# An antibody Fv against a plasmid stabilization protein

The surface covered by this antibody Fv, on a plasmid stabilization protein from Gammaproteobacteria, is mostly helical. Aliphatic side chains and glycines lie among glutamates, with a strand phenylalanine, a loop histidine and an arginine near the C terminus completing the site.

Target sequence: MSYSFHPAAEAELLESVGYYESRVAGLGGTLIREFETLARLISDAPRAWQVELTPDIRKAPLQRFPLSIIYREQTGNVQILAIAHERRRPQYWLNRFHKS

Starting Fv: VH: EVQLVESGGGLVQPGGSLRLSCAASGFYFEYQTMNWVRQAPGKGLEWVGQIRPKYLGGTTHYAESVKGRFTISRDDSKNSLYLQMNSLKTEDTAVYYCARLEFWGLTGKDYWGQGTTVTVSS VL: DIVMTQTPLSLSVTPGQPASISCKSSQSLLDDDGKNLLNWVLQKPGQSPQRLIYEASNRDSGVPDRFSGSGSGTDFTLKISRVEAEDVGVYYCMQSLELFTFGQGTKLEIK

Co-folded model of the target and the binder:
Amino acid sequence: MSYSFHPAAEAELLESVGYYESRVAGLGGTLIREFETLARLISDAPRAWQVELTPDIRKAPLQRFPLSIIYREQTGNVQILAIAHERRRPQYWLNRFHKS
Amino acid sequence: EVQLVESGGGLVQPGGSLRLSCAASGFYFEYQTMNWVRQAPGKGLEWVGQIRPKYLGGTTHYAESVKGRFTISRDDSKNSLYLQMNSLKTEDTAVYYCARLEFWGLTGKDYWGQGTTVTVSS
Amino acid sequence: DIVMTQTPLSLSVTPGQPASISCKSSQSLLDDDGKNLLNWVLQKPGQSPQRLIYEASNRDSGVPDRFSGSGSGTDFTLKISRVEAEDVGVYYCMQSLELFTFGQGTKLEIK
């Protein structure tokens, strides 16, 4: 199973990588590797993480960063809706998916 | 200090090809989406295309006016961005800028090169 | 494709007087988070372009507070409260909702 980004989630990942790299050289690279590993695990087993919004929006936390992948399973694909910082308002990404 | 330096511009006949280069320094080029923007003589700015970093899939996007003729590539080991231009037309005559248009880190700043001039004429 | 239309295309202003530039998009520039993905870019004579405003109303670092952006959806405005000689150049609006598209530019000159 593959994954894709909502445009806002892509922007959040890009910003986070830049932020951490500016703080400590190499830390952006570490974030990229954790993201890729977790995204692959999600793609292999999309129902393995806790439901964040019923029925199908789930949250998978990264280990070393205060960030979580917010995602949903679609036919043949996982859509990443957010790279959410733990201090952000819960479910601030609510409008990033369309029910129809 | 962030720098983007374009090179490879010149005079070429219609139907010809040309390859532009952009040397990047002062930022983490491999993590950034990079863009080409052009400006025809006496005209406004026109976005040409972009290439995403490898960790976002390394995918490219193009303006309709250049799709199928231009190819954007990058070499992260050399901090370099490239524009291969094939089947050139007189309307491709412009100054070509290499640019980082999306924000990165806390500064939120765009960066542009000085531009390199491409002239397509018989 | 999103089309960006600027008015006026040329503006001649006495120093110290205000200036206003309008930008209209062919479709809404609101993203799913309610942010207006509209930017203002200045190209001074002989220089490369440089962004002034992002997300319709946020000034980039180092941009004087006499520059302000406003608007939402399809209609946006850049205002300069008191034009100075250093403000001459061509101003572009640029949408960043769906890749990038520039307006035609507005040339600002001093009378």

Binder residues are marked HC (heavy chain) or LC (light chain), and residues without a chain label belong to the target. Numbering is sequential along each chain. All structures and binding outcomes here are computer predictions, not measurements.

At the start, the HC loops cover the helical stretch from Glu10 to Glu21 and reach Phe5, Gly29 and Ile32, while CDR-L1 meets His6, Asn95 and Arg96. Each mutant is made from and compared with the reference, the best design so far.

## The CDR-H2 and CDR-H3 loops

The mutant HC Tyr55Arg/Leu106Glu comes out far behind the starting design in the prediction. In the reference, HC Tyr55 of CDR-H2 rests on Leu13, Val17 and Ile32, and HC Leu106 of CDR-H3 lies against Tyr19. The mutant cannot be placed reliably on the target. Charges probably suit these largely nonpolar contacts poorly, but the effects of the two replacements cannot be separated.

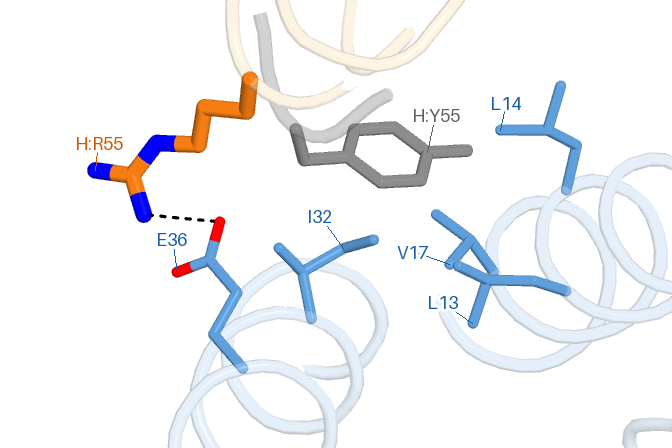
HC Tyr55Arg, with the old side chain in gray, the new one in orange, and target Leu13, Leu14, Val17, Ile32 and Glu36 in blue. Here and below, any dashes link polar atoms that lie close in one sampled model; the text counts only contacts that most of the models share.

The calculation strongly favors HC Glu102Ile/Gly108Leu, in CDR-H3, and this becomes the reference. HC Glu102 only grazes Leu14, and the isoleucine has no lasting contact. HC Leu108 settles against Gly18, whereas the glycine it replaces has no steady partner. Nearby, HC Thr107 gains backbone and side-chain hydrogen bonds to Glu15, and HC Trp104 trades Gly18 for Ala11. The loop seems to seat better as a whole, through either replacement or both.

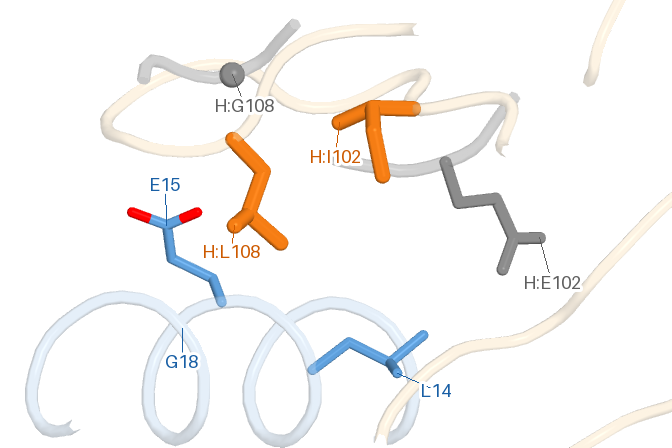
HC Glu102Ile/Gly108Leu near target Leu14, Glu15 and Gly18, with the old binder superimposed on the new pose.

## Along the helical face

HC Tyr31Phe/Leu56Arg is strongly disfavored by the calculation. In CDR-H1, phenylalanine keeps the tyrosine's contacts with Val17, Gly28 and Ile32 but loses Glu21 and Gly29, including a hydrogen bond to the Gly29 backbone. In CDR-H2, HC Leu56 fits against Phe5, Glu10 and Leu14; arginine retains Phe5 and forms a salt bridge with Glu10, but leaves Leu14. The new ion pair apparently cannot repay the combined losses.

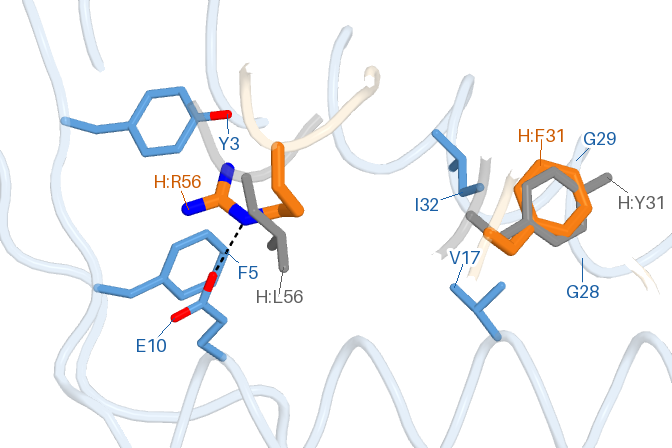
HC Tyr31Phe/Leu56Arg with target Phe5, Glu10, Val17, Gly28, Gly29 and Ile32.

With HC Thr107Ile/Leu108Lys, the design falls behind in the prediction. The threonine's hydrogen bonds to Glu15 and its contact with Tyr19 disappear, as does the leucine's contact with Gly18, and neither new residue engages the target steadily. HC Ile102 now reaches Leu14 and HC Leu106 reaches Tyr19, seemingly without making up the difference.

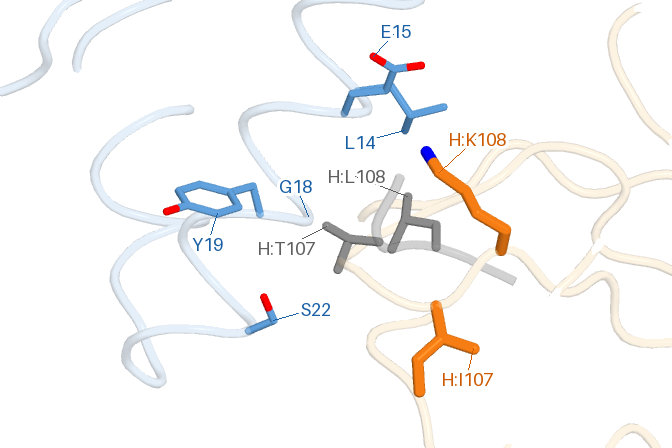
HC Thr107Ile/Leu108Lys beside target Leu14, Glu15, Gly18 and Tyr19.

HC Tyr55Trp is disfavored by the calculation. The tyrosine in this reference touches Leu13, Ile32 and Glu36. Tryptophan keeps the first two and adds Leu14 and Val17, but gives up Glu36, while HC Trp104 loses Leu14. The larger ring may intrude on space that CDR-H3 otherwise uses, so that one loop gains packing at another's expense.

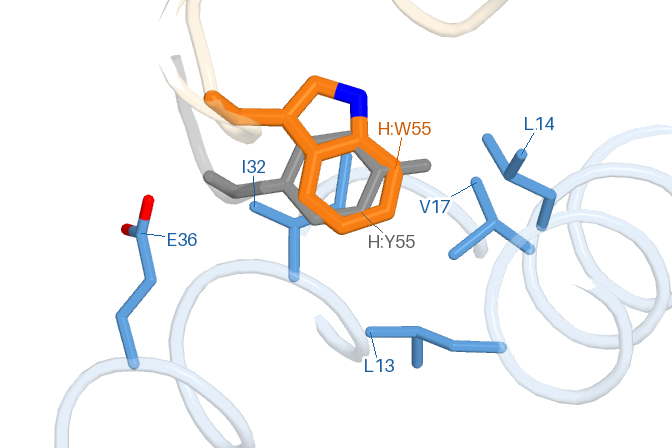
HC Tyr55Trp among target Leu13, Leu14, Val17, Ile32 and Glu36.

At the same position, HC Tyr55Glu comes out far behind in the prediction. No dependable bound structure emerges, so its contacts are unknown. A carboxylate in place of the ring would be costly to bury against Leu13 and Ile32, and might also be repelled by Glu36.

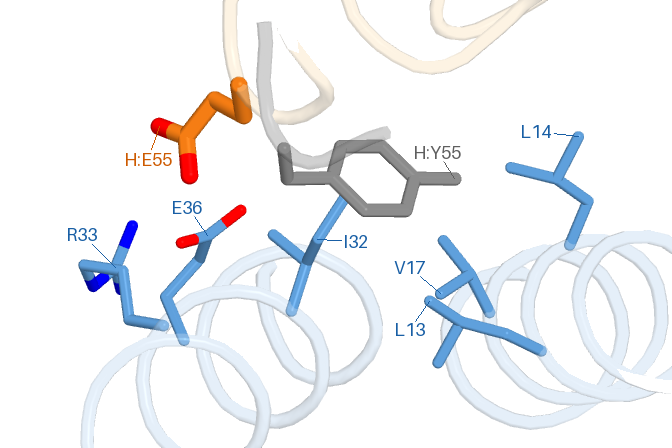
HC Tyr55Glu with target Leu13, Val17, Ile32, Arg33 and Glu36.

## The rim near Glu15 and Glu21

The calculation disfavors HC Leu106Arg. The leucine now only brushes Glu15, and arginine finds no steady partner despite that nearby acid, although HC Phe103 picks up Ala11. The contacts do not explain the decline, but they show that an opposite charge close by does not ensure a salt bridge.

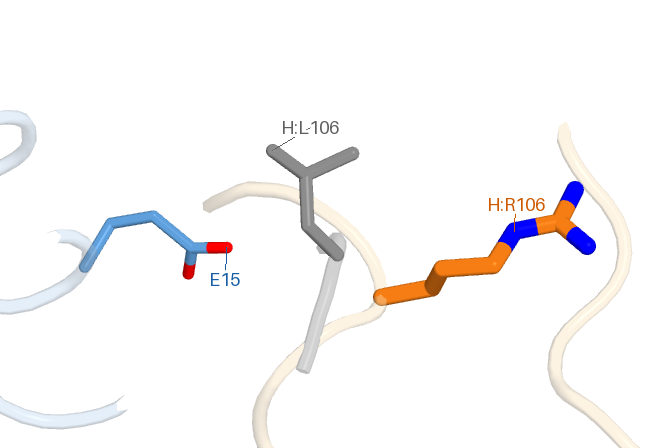
HC Leu106Arg beside target Glu15.

HC Tyr28Thr, in CDR-H1, comes out ahead in the prediction and is carried forward. The tyrosine lies against Glu21 and hydrogen-bonds to it, whereas threonine hardly reaches it; elsewhere, HC Phe103 gains Ala11. These changes offer no clear cause for the improvement. A hydrogen bond at the rim competes with water and may be worth little.

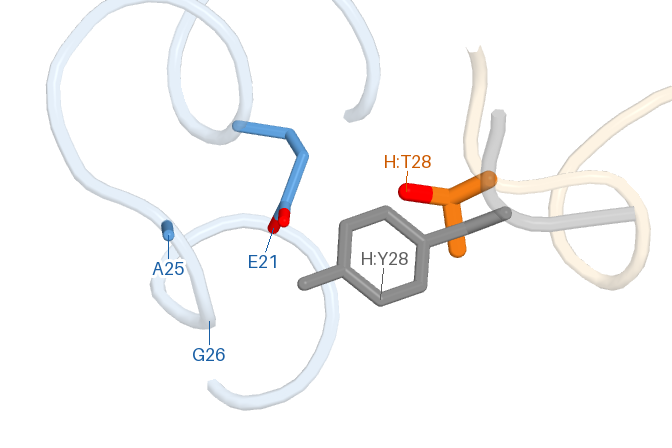
HC Tyr28Thr near target Glu21, Ala25 and Gly26.

HC Leu106Gly is favored by the calculation and joins the reference. Glycine, like leucine, makes only glancing contact with Glu15. The difference appears in its neighbors: HC Leu108 extends its packing to Leu14 and Glu15, while HC Phe103 releases Ala11. Glycine permits backbone angles that other residues resist, and may let the loop fit the helix more closely.

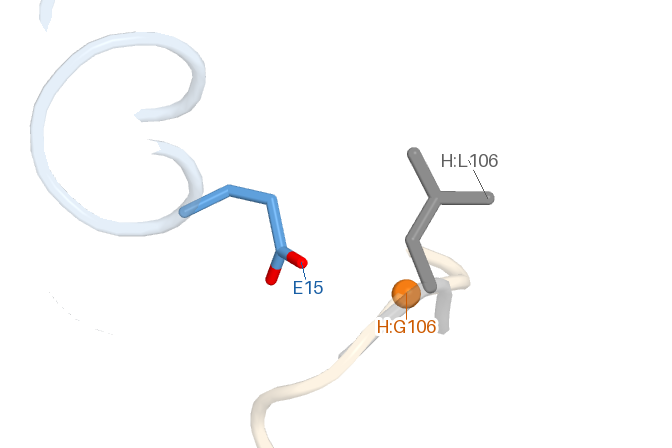
HC Leu106Gly beside target Glu15.

## Around Leu13, Leu14 and Gly18

The prediction puts HC Tyr55Arg/Gly106Val far behind. HC Arg55 keeps the tyrosine's contacts with Ile32 and Glu36 and forms a salt bridge to the latter, but abandons Leu13 and Val17. HC Val106 merely skims Glu15, as glycine does. Further off, HC Tyr31 loses Glu21, HC Leu56 loses Glu10, and HC Trp104 loses a hydrogen bond to Glu15. Poorer nonpolar packing, a stiffer CDR-H3 or both could be responsible.

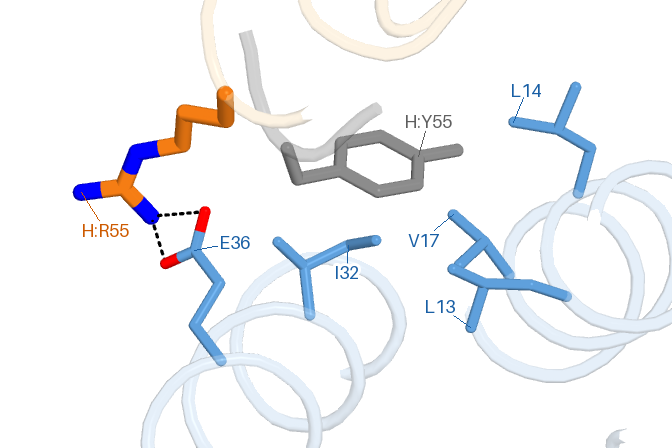
HC Tyr55Arg among target Leu13, Leu14, Val17, Ile32 and Glu36.

HC Leu108Lys, made alone, is disfavored by the calculation. Leucine spans Leu14, Glu15 and Gly18, with a hydrogen bond from its backbone to Glu15; lysine retains only Gly18. The hydrogen bonds to Glu15 from HC Trp104 and the HC Thr107 backbone also go, along with the threonine's contact with Tyr19. The leucine therefore appears to brace its neighbors by filling the hollow that Gly18 leaves on the helix.

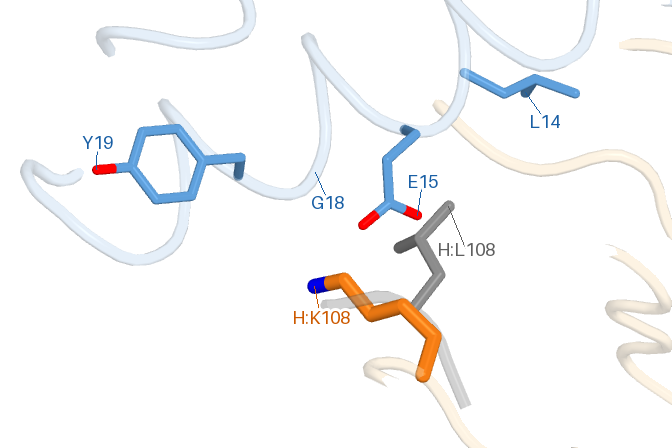
HC Leu108Lys with target Leu14, Glu15, Gly18 and Tyr19.

HC Thr107Ser comes out about level in the prediction, and the reference keeps threonine. Serine preserves the backbone and side-chain hydrogen bonds to Glu15, although it no longer touches Tyr19 and HC Leu108 slips off Leu14. This suggests that the hydroxyl matters more than the methyl group.

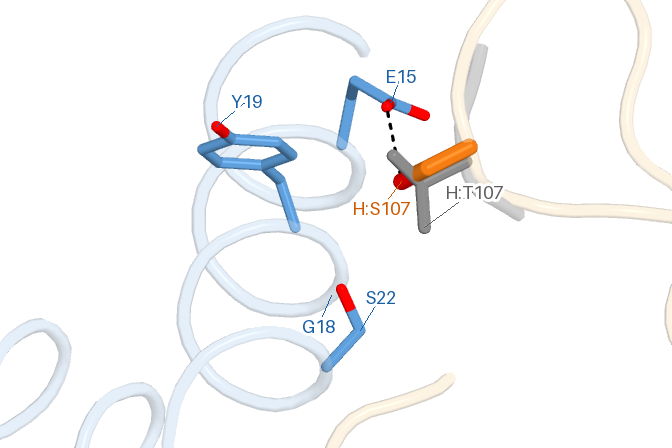
HC Thr107Ser near target Glu15, Gly18, Tyr19 and Ser22.

The calculation heavily disfavors HC Leu56Asp. The reference leucine nestles among Phe5, Glu10 and Leu14, while the mutant's placement is too uncertain to assign contacts. Aspartate is branched much like leucine, so charge is the likely problem: it would face both nonpolar side chains and another carboxylate.

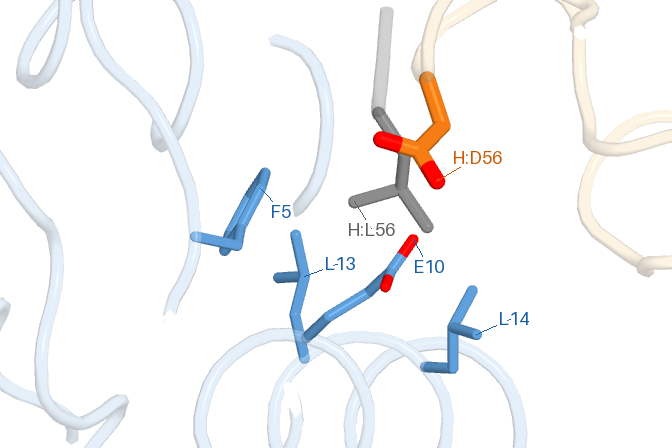
HC Leu56Asp with target Phe5, Glu10, Leu13 and Leu14.

HC Thr107Ser/Leu108Glu ends up behind the reference in the prediction. The glutamate scarcely reaches Glu15 and Gly18, the serine loses the threonine's steady contacts, and HC Trp104 no longer hydrogen-bonds to Glu15, though HC Phe103 gains Ala11. Because serine alone is tolerated, the glutamate is the probable cause, perhaps through lost packing and repulsion from Glu15.

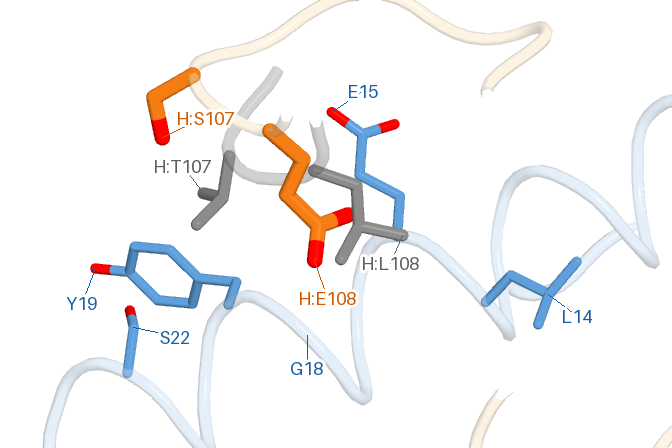
HC Thr107Ser/Leu108Glu beside target Leu14, Glu15, Gly18 and Tyr19.

## Polar contacts of the light and heavy chains

LC Asp32Tyr, in CDR-L1, is strongly disfavored by the calculation. The aspartate hydrogen-bonds to His6 and lies against Arg96. Tyrosine still touches His6 and reaches Lys99, but loses that bond and the arginine contact. The heavy chain's contacts shift too: HC Thr28 gains Glu21 and HC Pro53 gains Leu14, while HC Tyr55 loses Glu36, HC Leu108 loses Leu14, and HC Trp104 loses its bond to Glu15. A small acid probably suits this basic patch better than a bulky neutral ring.

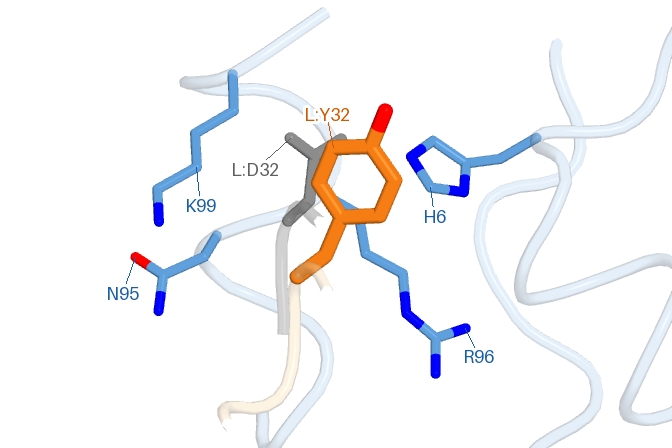
LC Asp32Tyr with target His6, Asn95, Arg96 and Lys99.

HC Thr107Leu comes out behind in the prediction. Leucine keeps the backbone hydrogen bond to Glu15 and leans on Glu15 and Tyr19, but its side chain cannot donate a hydrogen bond. HC Trp104 also loses its bond to Glu15, HC Leu108 leaves Leu14 and HC Tyr55 leaves Glu36, while HC Thr28 gains Glu21. Taken with the serine mutant, this points to the value of a small hydroxyl-bearing side chain.

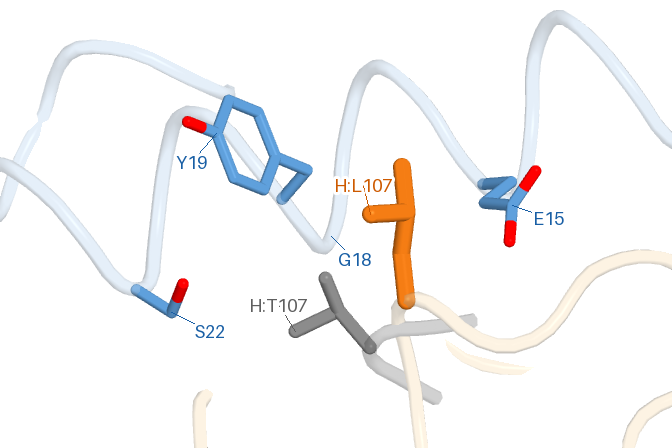
HC Thr107Leu near target Glu15, Gly18, Tyr19 and Ser22.

The calculation rates HC Tyr31Phe/Arg52Gln about even with the reference, which stays unchanged. Phenylalanine loses the hydrogen bond to Gly29 but keeps all the tyrosine's packing. In CDR-H2, glutamine exchanges the arginine's salt bridge with Glu10 for a hydrogen bond, and HC Tyr55 loses Glu36. Unless the replacements offset each other, neither the hydroxyl nor the charge seems essential. This also makes the arginine the likelier cause of the decline in HC Tyr31Phe/Leu56Arg.

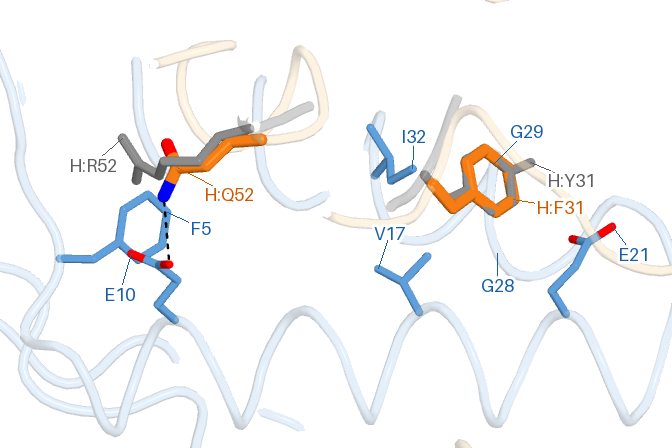
HC Tyr31Phe/Arg52Gln with target Glu10, Val17, Glu21, Gly28, Gly29 and Ile32.

## The whole interface

The best design carries HC Tyr28Thr/Glu102Ile/Leu106Gly/Gly108Leu with an unchanged LC. It comes out far ahead of the start in the prediction, and its interface is modelled with confidence.

Final Fv: VH: EVQLVESGGGLVQPGGSLRLSCAASGFTFEYQTMNWVRQAPGKGLEWVGQIRPKYLGGTTHYAESVKGRFTISRDDSKNSLYLQMNSLKTEDTAVYYCARLIFWGGTLKDYWGQGTTVTVSS VL: DIVMTQTPLSLSVTPGQPASISCKSSQSLLDDDGKNLLNWVLQKPGQSPQRLIYEASNRDSGVPDRFSGSGSGTDFTLKISRVEAEDVGVYYCMQSLELFTFGQGTKLEIK

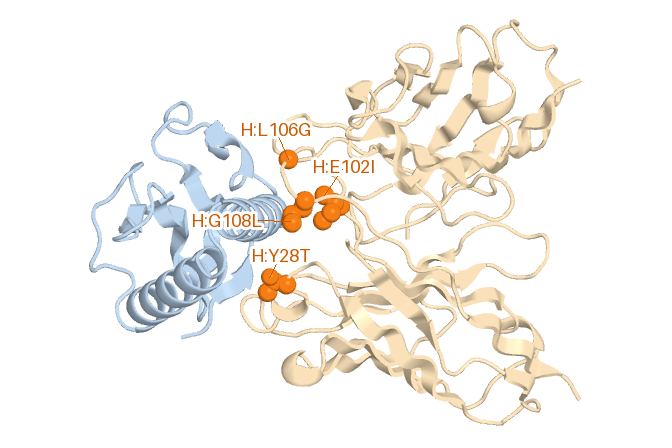
The whole final complex, with the target in pale blue, the binder in pale orange and the side chains that differ from the start as orange spheres.

The predictions favor a binder that covers the target's nonpolar surface with uncharged side chains of matching size. That means tyrosine at HC 55 over Leu13, Val17 and Ile32, leucine at HC 56 against Phe5 and Leu14, and leucine at HC 108 over Leu14 and Gly18. An aromatic ring at HC 31 covers Gly28 and Gly29, apparently with or without a hydroxyl.

Among polar contacts, they favor threonine or serine at HC 107, bonding to Glu15 alongside HC Trp104, and aspartate at LC 32 beside His6 and Arg96. Arginine or glutamine at HC 52 appears to serve Glu10. HC Trp104 and LC Asp33, which forms a salt bridge with Arg96, are part of the interface but untested by replacement. At the rim, smaller residues come out ahead: threonine at HC 28 and glycine at HC 106.

The predictions argue against charges at HC 55, 56 and 108, even where a salt bridge can form, and against tryptophan at HC 55, arginine at HC 106, a purely aliphatic side chain at HC 107 and tyrosine at LC 32.